Student: The target is a Bacillaceae protein involved in plasmid replication-relaxation, possibly just one domain of it.

Target sequence: MEEYLNVYKDGENIYYLNSKGREAVNCLKVRKKTTTIEHYLMRNYLYITLGCPANWRNEIQIINGKDKDKIICRTDALIDNSGAYTIIEVDNEQKMNENIKKIDRYRELIKRKAFGRFASVPKFIWITKTEYRRNELLKASEGLNVTVYLLSDFKNRGK

Starting nanobody: QVQLQESGGGLVQAGGSLRLSCAASERLSSILAMGWFRQGPGKEREFAAAINLLIDITYYADSVKGRFTISRDNDKNTVYLQMNSLKPDDTAVYYCAASVNLGPFTPGRESSYDYWGQGTQVTVSS

In silico complex, binder last:
Amino acid sequence: MEEYLNVYKDGENIYYLNSKGREAVNCLKVRKKTTTIEHYLMRNYLYITLGCPANWRNEIQIINGKDKDKIICRTDALIDNSGAYTIIEVDNEQKMNENIKKIDRYRELIKRKAFGRFASVPKFIWITKTEYRRNELLKASEGLNVTVYLLSDFKNRGK
Amino acid sequence: QVQLQESGGGLVQAGGSLRLSCAASERLSSILAMGWFRQGPGKEREFAAAINLLIDITYYADSVKGRFTISRDNDKNTVYLQMNSLKPDDTAVYYCAASVNLGPFTPGRESSYDYWGQGTQVTVSS
């Protein structure tokens, strides 16, 4: 069940060939595109590192406003801890300008109190591939509650 | 390296309450999860409670759900275990554990935790 505050409850989405949710591993089996596979692997690393939380939902769409005021933002995943949200974003090979635009949309959603009137501002967790990209994401997210992991942070940390 | 120091154990009558503390030598923001395990007399060590410190999700063993509450205080680098409605079966040495590993994490699995405290005794009398 999605809860986007009354604006749009079914933001999840439609176009999952692989469908949904916490099924990142299933996505890997259905798709053969290398870039798409790596995107889901990066998301899955966070999922399992966080203990496979039951309230984790993949690819939640957040919609606020109407017509020319409408903002649509699709998360790579969202964790709803009783109205305290954590947003998961994977930056594999996206243009950084698109990431920055997405962060700006999140800032606007926060300004509109789209995540709750009592303003539990969401936490953001990104995973990316290079120190340069991490620094760009941190710079663009100044003032937000953001943690950015590198994919290399996972290599052999447990092995 | 994370060092963990438990405190707050003691003797308490059945039905009573006790709060355990686990102070970490590192900021909680650098720790992924912390948990409590307990070992009663003649028993294997078992999971009691855990908290994922990044996302504030808590986990409880069925035997303690509704009676125990895990919480955190970032300013003191400390995680607490509030234990209410204590029973003689809760008598155990309680160990604090921390996970800093970015690999798979299962809250009730001891191998998910990288550092352990020395334990604090809780004794619940009839």
């Amino acid at each position: 069940m999605e809860e986007y505050l009354n604006v749009y409850k079914d933001g999840e989405n439609i176009y999952y060939l692989n469908s949904k949710g916490r099924e990142a591993v299933n996505c890997l089996k259905v798709r053969k595109k290398t870039t798409t596979i790596e995107h889901y692997l990066m998301r899955n690393y966070l999922y399992i590192t966080l203990g496979c939380p039951a309230n984790w939902r993949n690819e939640i769409q957040i919609i606020n406003g109407k017509d020319k005021d409408k903002i649509i933002c699709r998360t790579d995943a969202l964790i709803d801890n009783s109205g305290a949200y954590t947003i998961i974003e994977v930056d594999n090979e996206q243009k950084m300008n698109e990431n920055i635009k997405k962060i700006d949309r999140y800032r606007e959603l926060i300004k509109r109190k789209a995540f709750g009137r009592f303003a539990s501002v969401p936490k953001f967790i990104w995973i990316t591939k290079t120190e340069y990209r991490r620094n760009e994401l941190l710079k663009a997210s100044e003032g937000l509650n953001v943690t950015v992991y590198l994919l290399s942070d996972f290599k052999n940390r447990g092995k | 390296q994370v060092q963990l120091q438990e405190s707050g154990g003691g003797l308490v009558q059945a039905g009573g309450s006790l709060r355990l503390s686990c102070a970490a030598s590192e900021r909680l923001s650098s720790i992924l999860a912390m948990g409590w395990f307990r070992q009663g007399p003649g028993k294997e060590r078992e999971f009691a409670a855990a908290i994922n410190l990044l996302i504030d999700i808590t986990y409880y063993a069925d035997s303690v759900k509704g009676r125990f509450t895990i919480s955190r205080d970032n300013d003191k680098n400390t995680v607490y275990l509030q234990m209410n409605s204590l029973k003689p079966d809760d008598t155990a040495v309680y160990y604090c554990a921390a996970s800093v590993n970015l690999g798979p994490f299962t809250p009730g699995r001891e191998s998910s935790y990288d550092y352990w405290g020395q334990g604090t005794q809780v004794t619940v009398s009839s």

Numbering runs sequentially along each chain. Where is the site?

Tutor: The nanobody's CDR2 and CDR3 loops meet the target's helical stretch Ile48 to Leu50, neighbouring strands, and residues around Phe154. All structures and binding changes here are computed, not measured.

Student: What does V100D/G103S/P104I do to the nanobody?

Tutor: Computed binding goes down sharply. These CDR3 residues originally graze target Ile48, Thr49 and Arg157, and the mutant has no reliable pose. Replacing glycine and proline may reshape the loop.

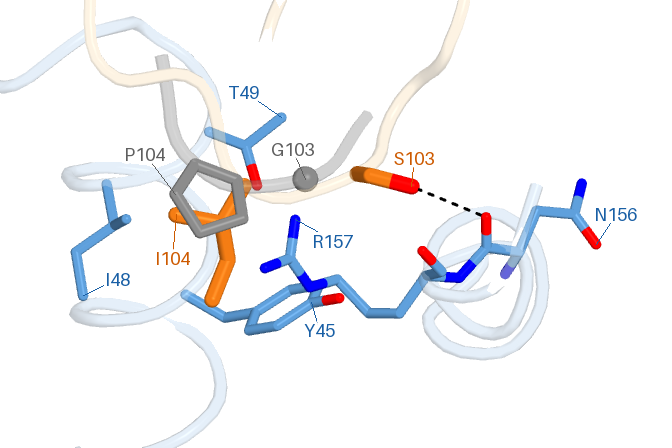
G103S/P104I near target Ile48, Thr49 and Arg157, with old side chains gray, new ones orange and target residues blue. These views use one predicted model apiece and draw its polar contacts as dashes; a bond that most other predictions lack is treated as absent in the text.

Student: And N52D/Y59R/N101Q?

Tutor: It goes far down too, with no credible placement. Binder Asn52 hydrogen-bonds to the target's Leu50 backbone, and aspartate lacks its side-chain donor, though either other replacement could be responsible.

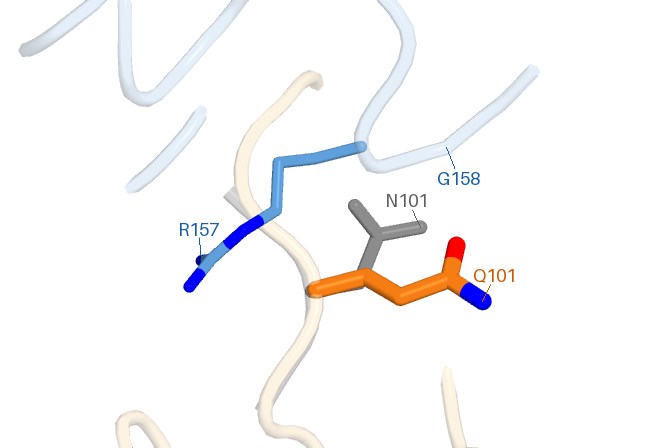
N101Q, laid onto the earlier pose, beside target Arg157 and Gly158.

Student: How about L102G/F105H?

Tutor: Computed binding drops steeply, leaving the pose uncertain. Binder Leu102 rests against target Tyr149, Asp153 and Phe154, and Phe105 against target Gly51. Both replacements give up hydrophobic surface, a plausible cause.

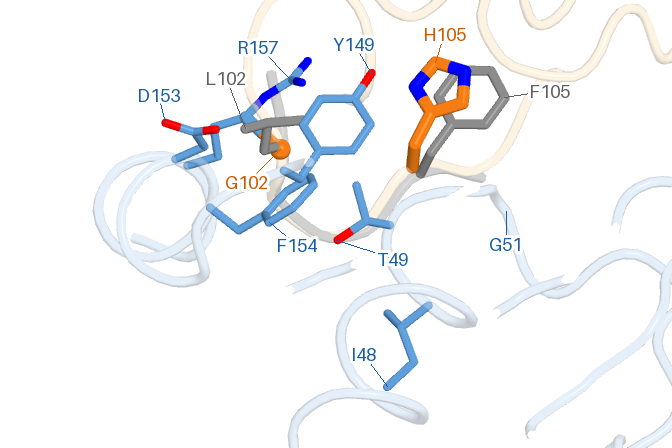
L102G/F105H with target Ile48, Gly51, Tyr149 and Phe154.

Student: What about I57N alone?

Tutor: Computed binding goes up, making this the running best. In CDR2, isoleucine only brushes the target, whereas asparagine hydrogen-bonds to target Asn55 and Asn81. An amide seems better matched to these polar neighbours.

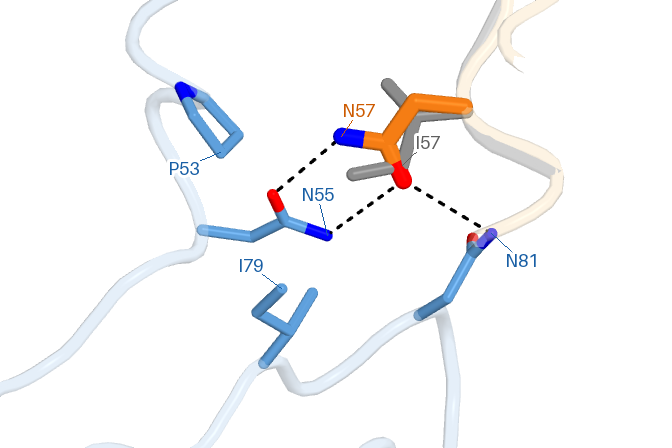
I57N beside target Asn55 and Asn81.

Student: What if we add G103D?

Tutor: Down goes computed binding, by a lot, and no dependable pose emerges. Binder Gly103 lies close to target Ile48, Thr49 and Arg157. Despite that nearby positive charge, aspartate may not fit, or the loop may need glycine's flexibility.

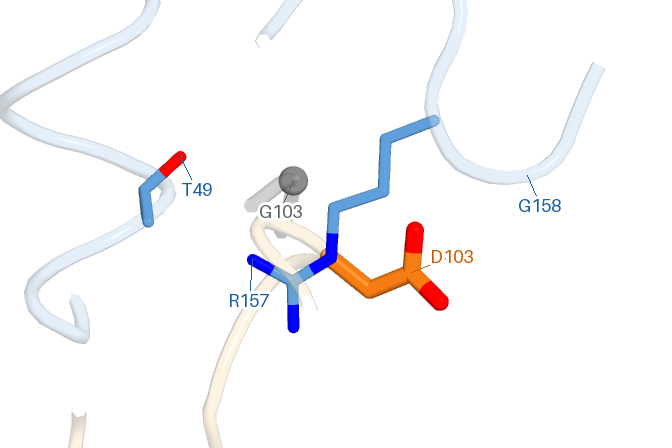
G103D near target Thr49 and Arg157.

Student: And N52S/S99H/N101I?

Tutor: This mutant raises computed binding and becomes the running best. Binder His99 gains a hydrogen bond to the target's Thr49 backbone, while positions 52 and 101 lose theirs to target Leu50 and Arg157. The new bond may outweigh those losses, but no replacement is isolated.

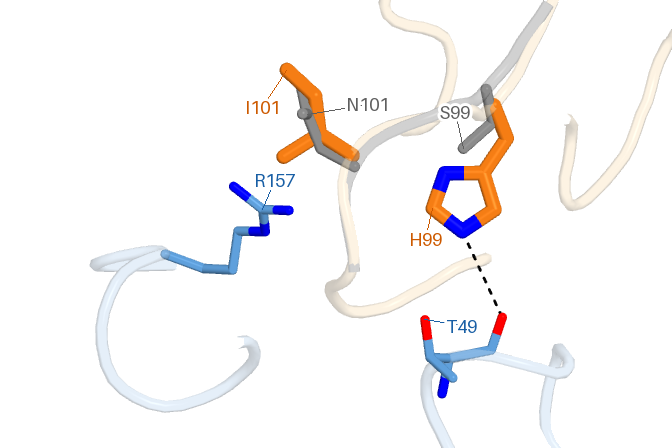
N101I and S99H with target Thr49 and Arg157.

Student: How does I55V/Y59N fare?

Tutor: Computed binding falls a long way. Binder Ile55 nestles among target Leu50, Pro53, Ile79 and Thr86; the shorter valine keeps only Ile79. Position 59 loses its faint contact, and binder Asn57 its bond to target Asn81. New CDR3 contacts, including a salt bridge to target Arg157, apparently cannot compensate.

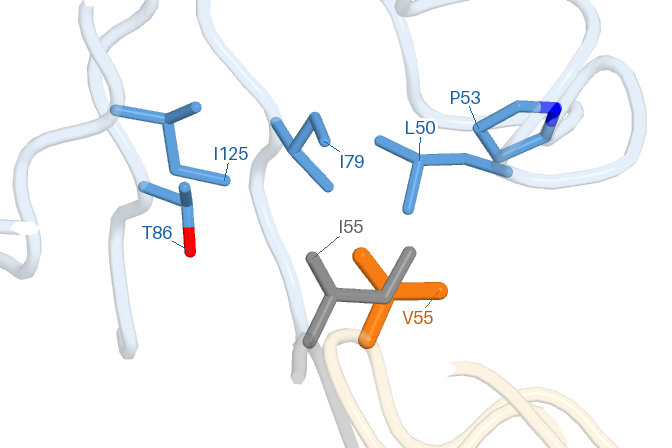
I55V among target Leu50, Pro53, Ile79 and Thr86.

Student: What about I101R/G103A/D114V?

Tutor: Computed binding goes down. Binder Gly103's backbone hydrogen bond to target Thr49 disappears with alanine, which may explain it. The new arginine merely skims target Arg157, a like charge, and position 114 has no lasting contact either way.

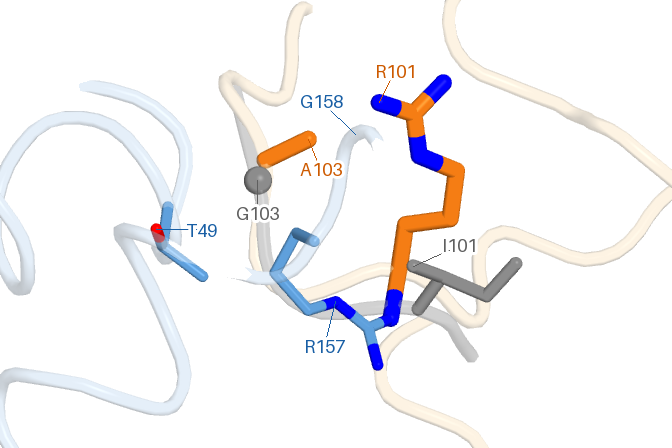
G103A and I101R near target Thr49 and Arg157.

Student: And L54V/D56G, in CDR2?

Tutor: Computed binding goes up, so both join the running best. Valine keeps target Leu50 and Ile125 but loses Tyr149. Glycine retains the backbone bond to target Asn81 but forfeits the salt bridge to target Lys123. These contacts don't explain the gain.

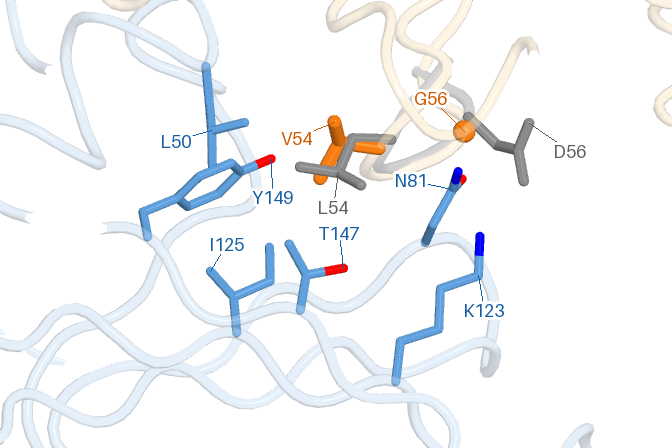
L54V/D56G with target Leu50, Asn81, Lys123 and Tyr149.

Student: What happens with I55P/L102V/G103S?

Tutor: There is a large fall in computed binding, and the placement is unresolved. Two well-seated hydrophobic side chains change, along with the glycine bonded to target Thr49. Proline also lacks a backbone NH. Any of these could matter.

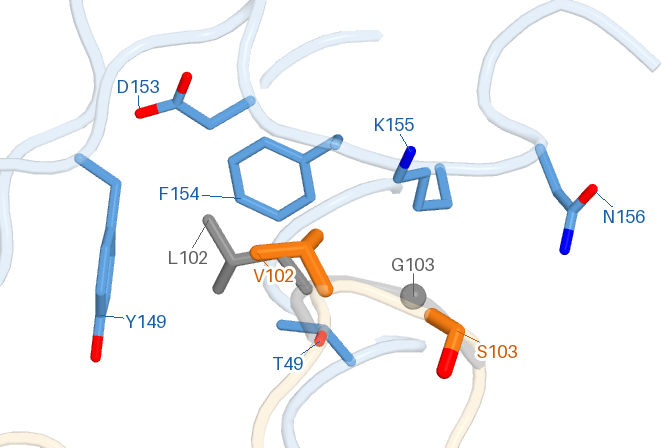
L102V/G103S, laid onto the earlier pose, near target Thr49, Tyr149 and Phe154.

Student: And V54T/Y59N/L102A?

Tutor: Computed binding goes down heavily. Alanine keeps only target Phe154 from leucine's patch and loses the backbone bond to target Lys155, which binder Ile101 also leaves. Threonine loses target Ile125, and position 59 its light touch on target Leu50. Reduced hydrophobic burial probably contributes.

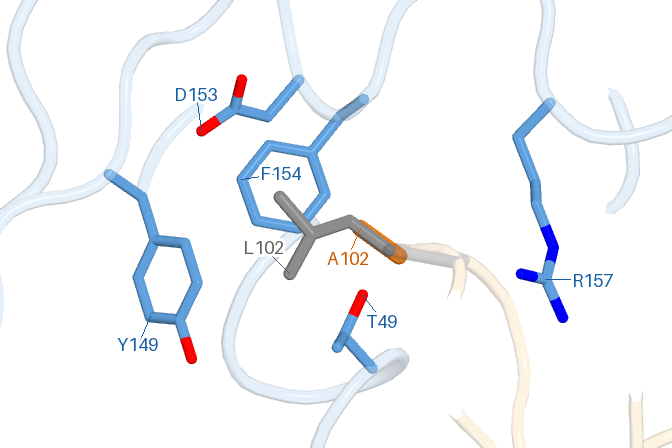
L102A beside target Tyr149, Asp153 and Phe154.

Student: How about F105W/S111D/S112T?

Tutor: Up goes computed binding, giving a new running best. Tryptophan preserves the backbone bond to target Ile48 and covers target Leu50 as well as Gly51. Positions 111 and 112 make no persistent contact, so the larger ring is the likeliest, though unproven, explanation.

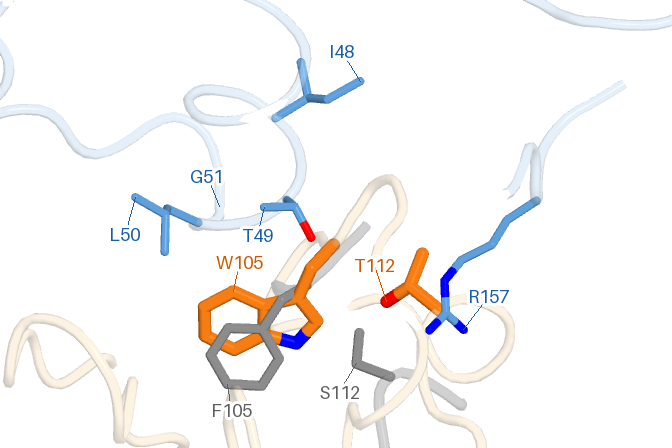
F105W and S112T with target Ile48, Leu50 and Gly51.

Student: What does L102R do?

Tutor: It sends computed binding far down. Arginine still lies against target Tyr149, Asp153 and Phe154, but the backbone bond to target Lys155 goes, as does binder His99's bond to the target's Thr49 backbone. A long, charged side chain seems to unsettle the loop here.

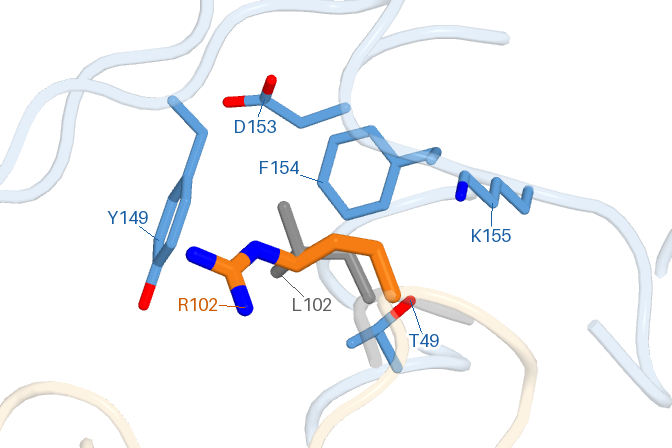
L102R beside target Tyr149, Asp153, Phe154 and Lys155.

Student: And I55F?

Tutor: Computed binding plunges, with no trustworthy pose. Phenylalanine is hydrophobic too, but its ring may be too bulky for isoleucine's niche between target Leu50, Pro53, Ile79 and Thr86.

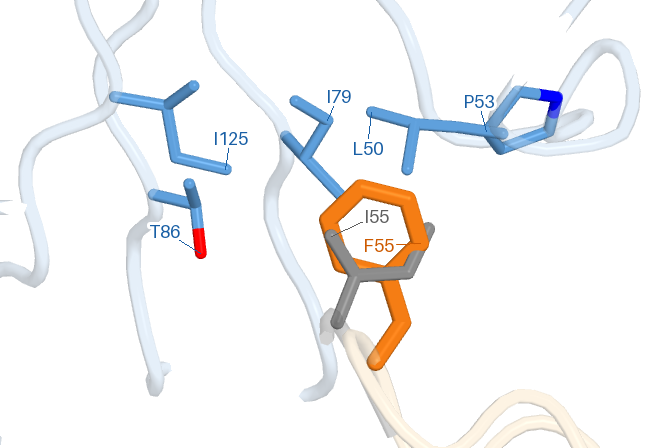
I55F among target Leu50, Pro53, Ile79 and Thr86.

Student: What about V54L/H99R/I101T?

Tutor: Computed binding goes down substantially. Leucine adds target Ile125 and Tyr149, and arginine keeps histidine's bonds to target Thr49. Position 101 and binder Leu102's backbone bond both shift from target Lys155 to Arg157. That shift might be costly, but the contacts offer no clear explanation.

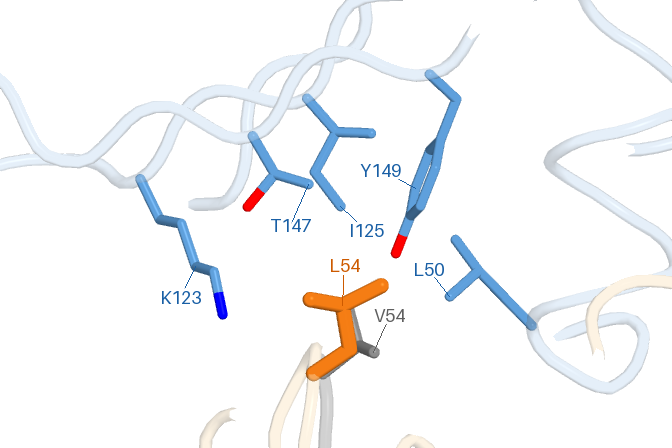
V54L near target Leu50, Ile125 and Tyr149.

Student: Which design comes out best overall?

Tutor: The one carrying N52S/L54V/D56G/I57N/S99H/N101I/F105W/S111D/S112T. Its computed binding is far above the start's, and its interface is confidently predicted.

Final sequence: QVQLQESGGGLVQAGGSLRLSCAASERLSSILAMGWFRQGPGKEREFAAAISLVIGNTYYADSVKGRFTISRDNDKNTVYLQMNSLKPDDTAVYYCAAHVILGPWTPGREDTYDYWGQGTQVTVSS

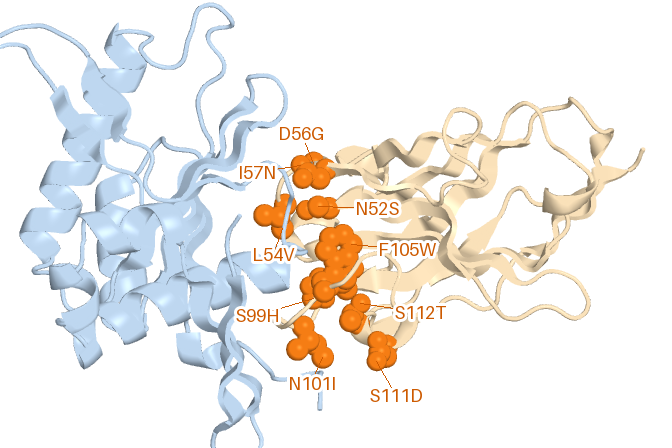
The final complex, target pale blue and binder pale orange, with side chains that differ from the start as orange spheres.

Student: So what does this target want from a binder?

Tutor: The predictions favor medium-sized hydrophobic side chains at two binder positions: Ile55 against target Leu50, Pro53, Ile79 and Thr86, and Leu102 against target Tyr149, Asp153 and Phe154. They also favor an amide at 57 for target Asn55 and Asn81, and glycine at 103, whose backbone bonds to target Thr49.

With support only from combined replacements, they favor valine at 54 and tryptophan at 105 against target Leu50, and histidine at 99 for target Thr49. They argue against an aromatic ring at 55, arginine at 102 and aspartate at 103, and, less directly, against shrinking 55 or 102 or putting any side chain at 103.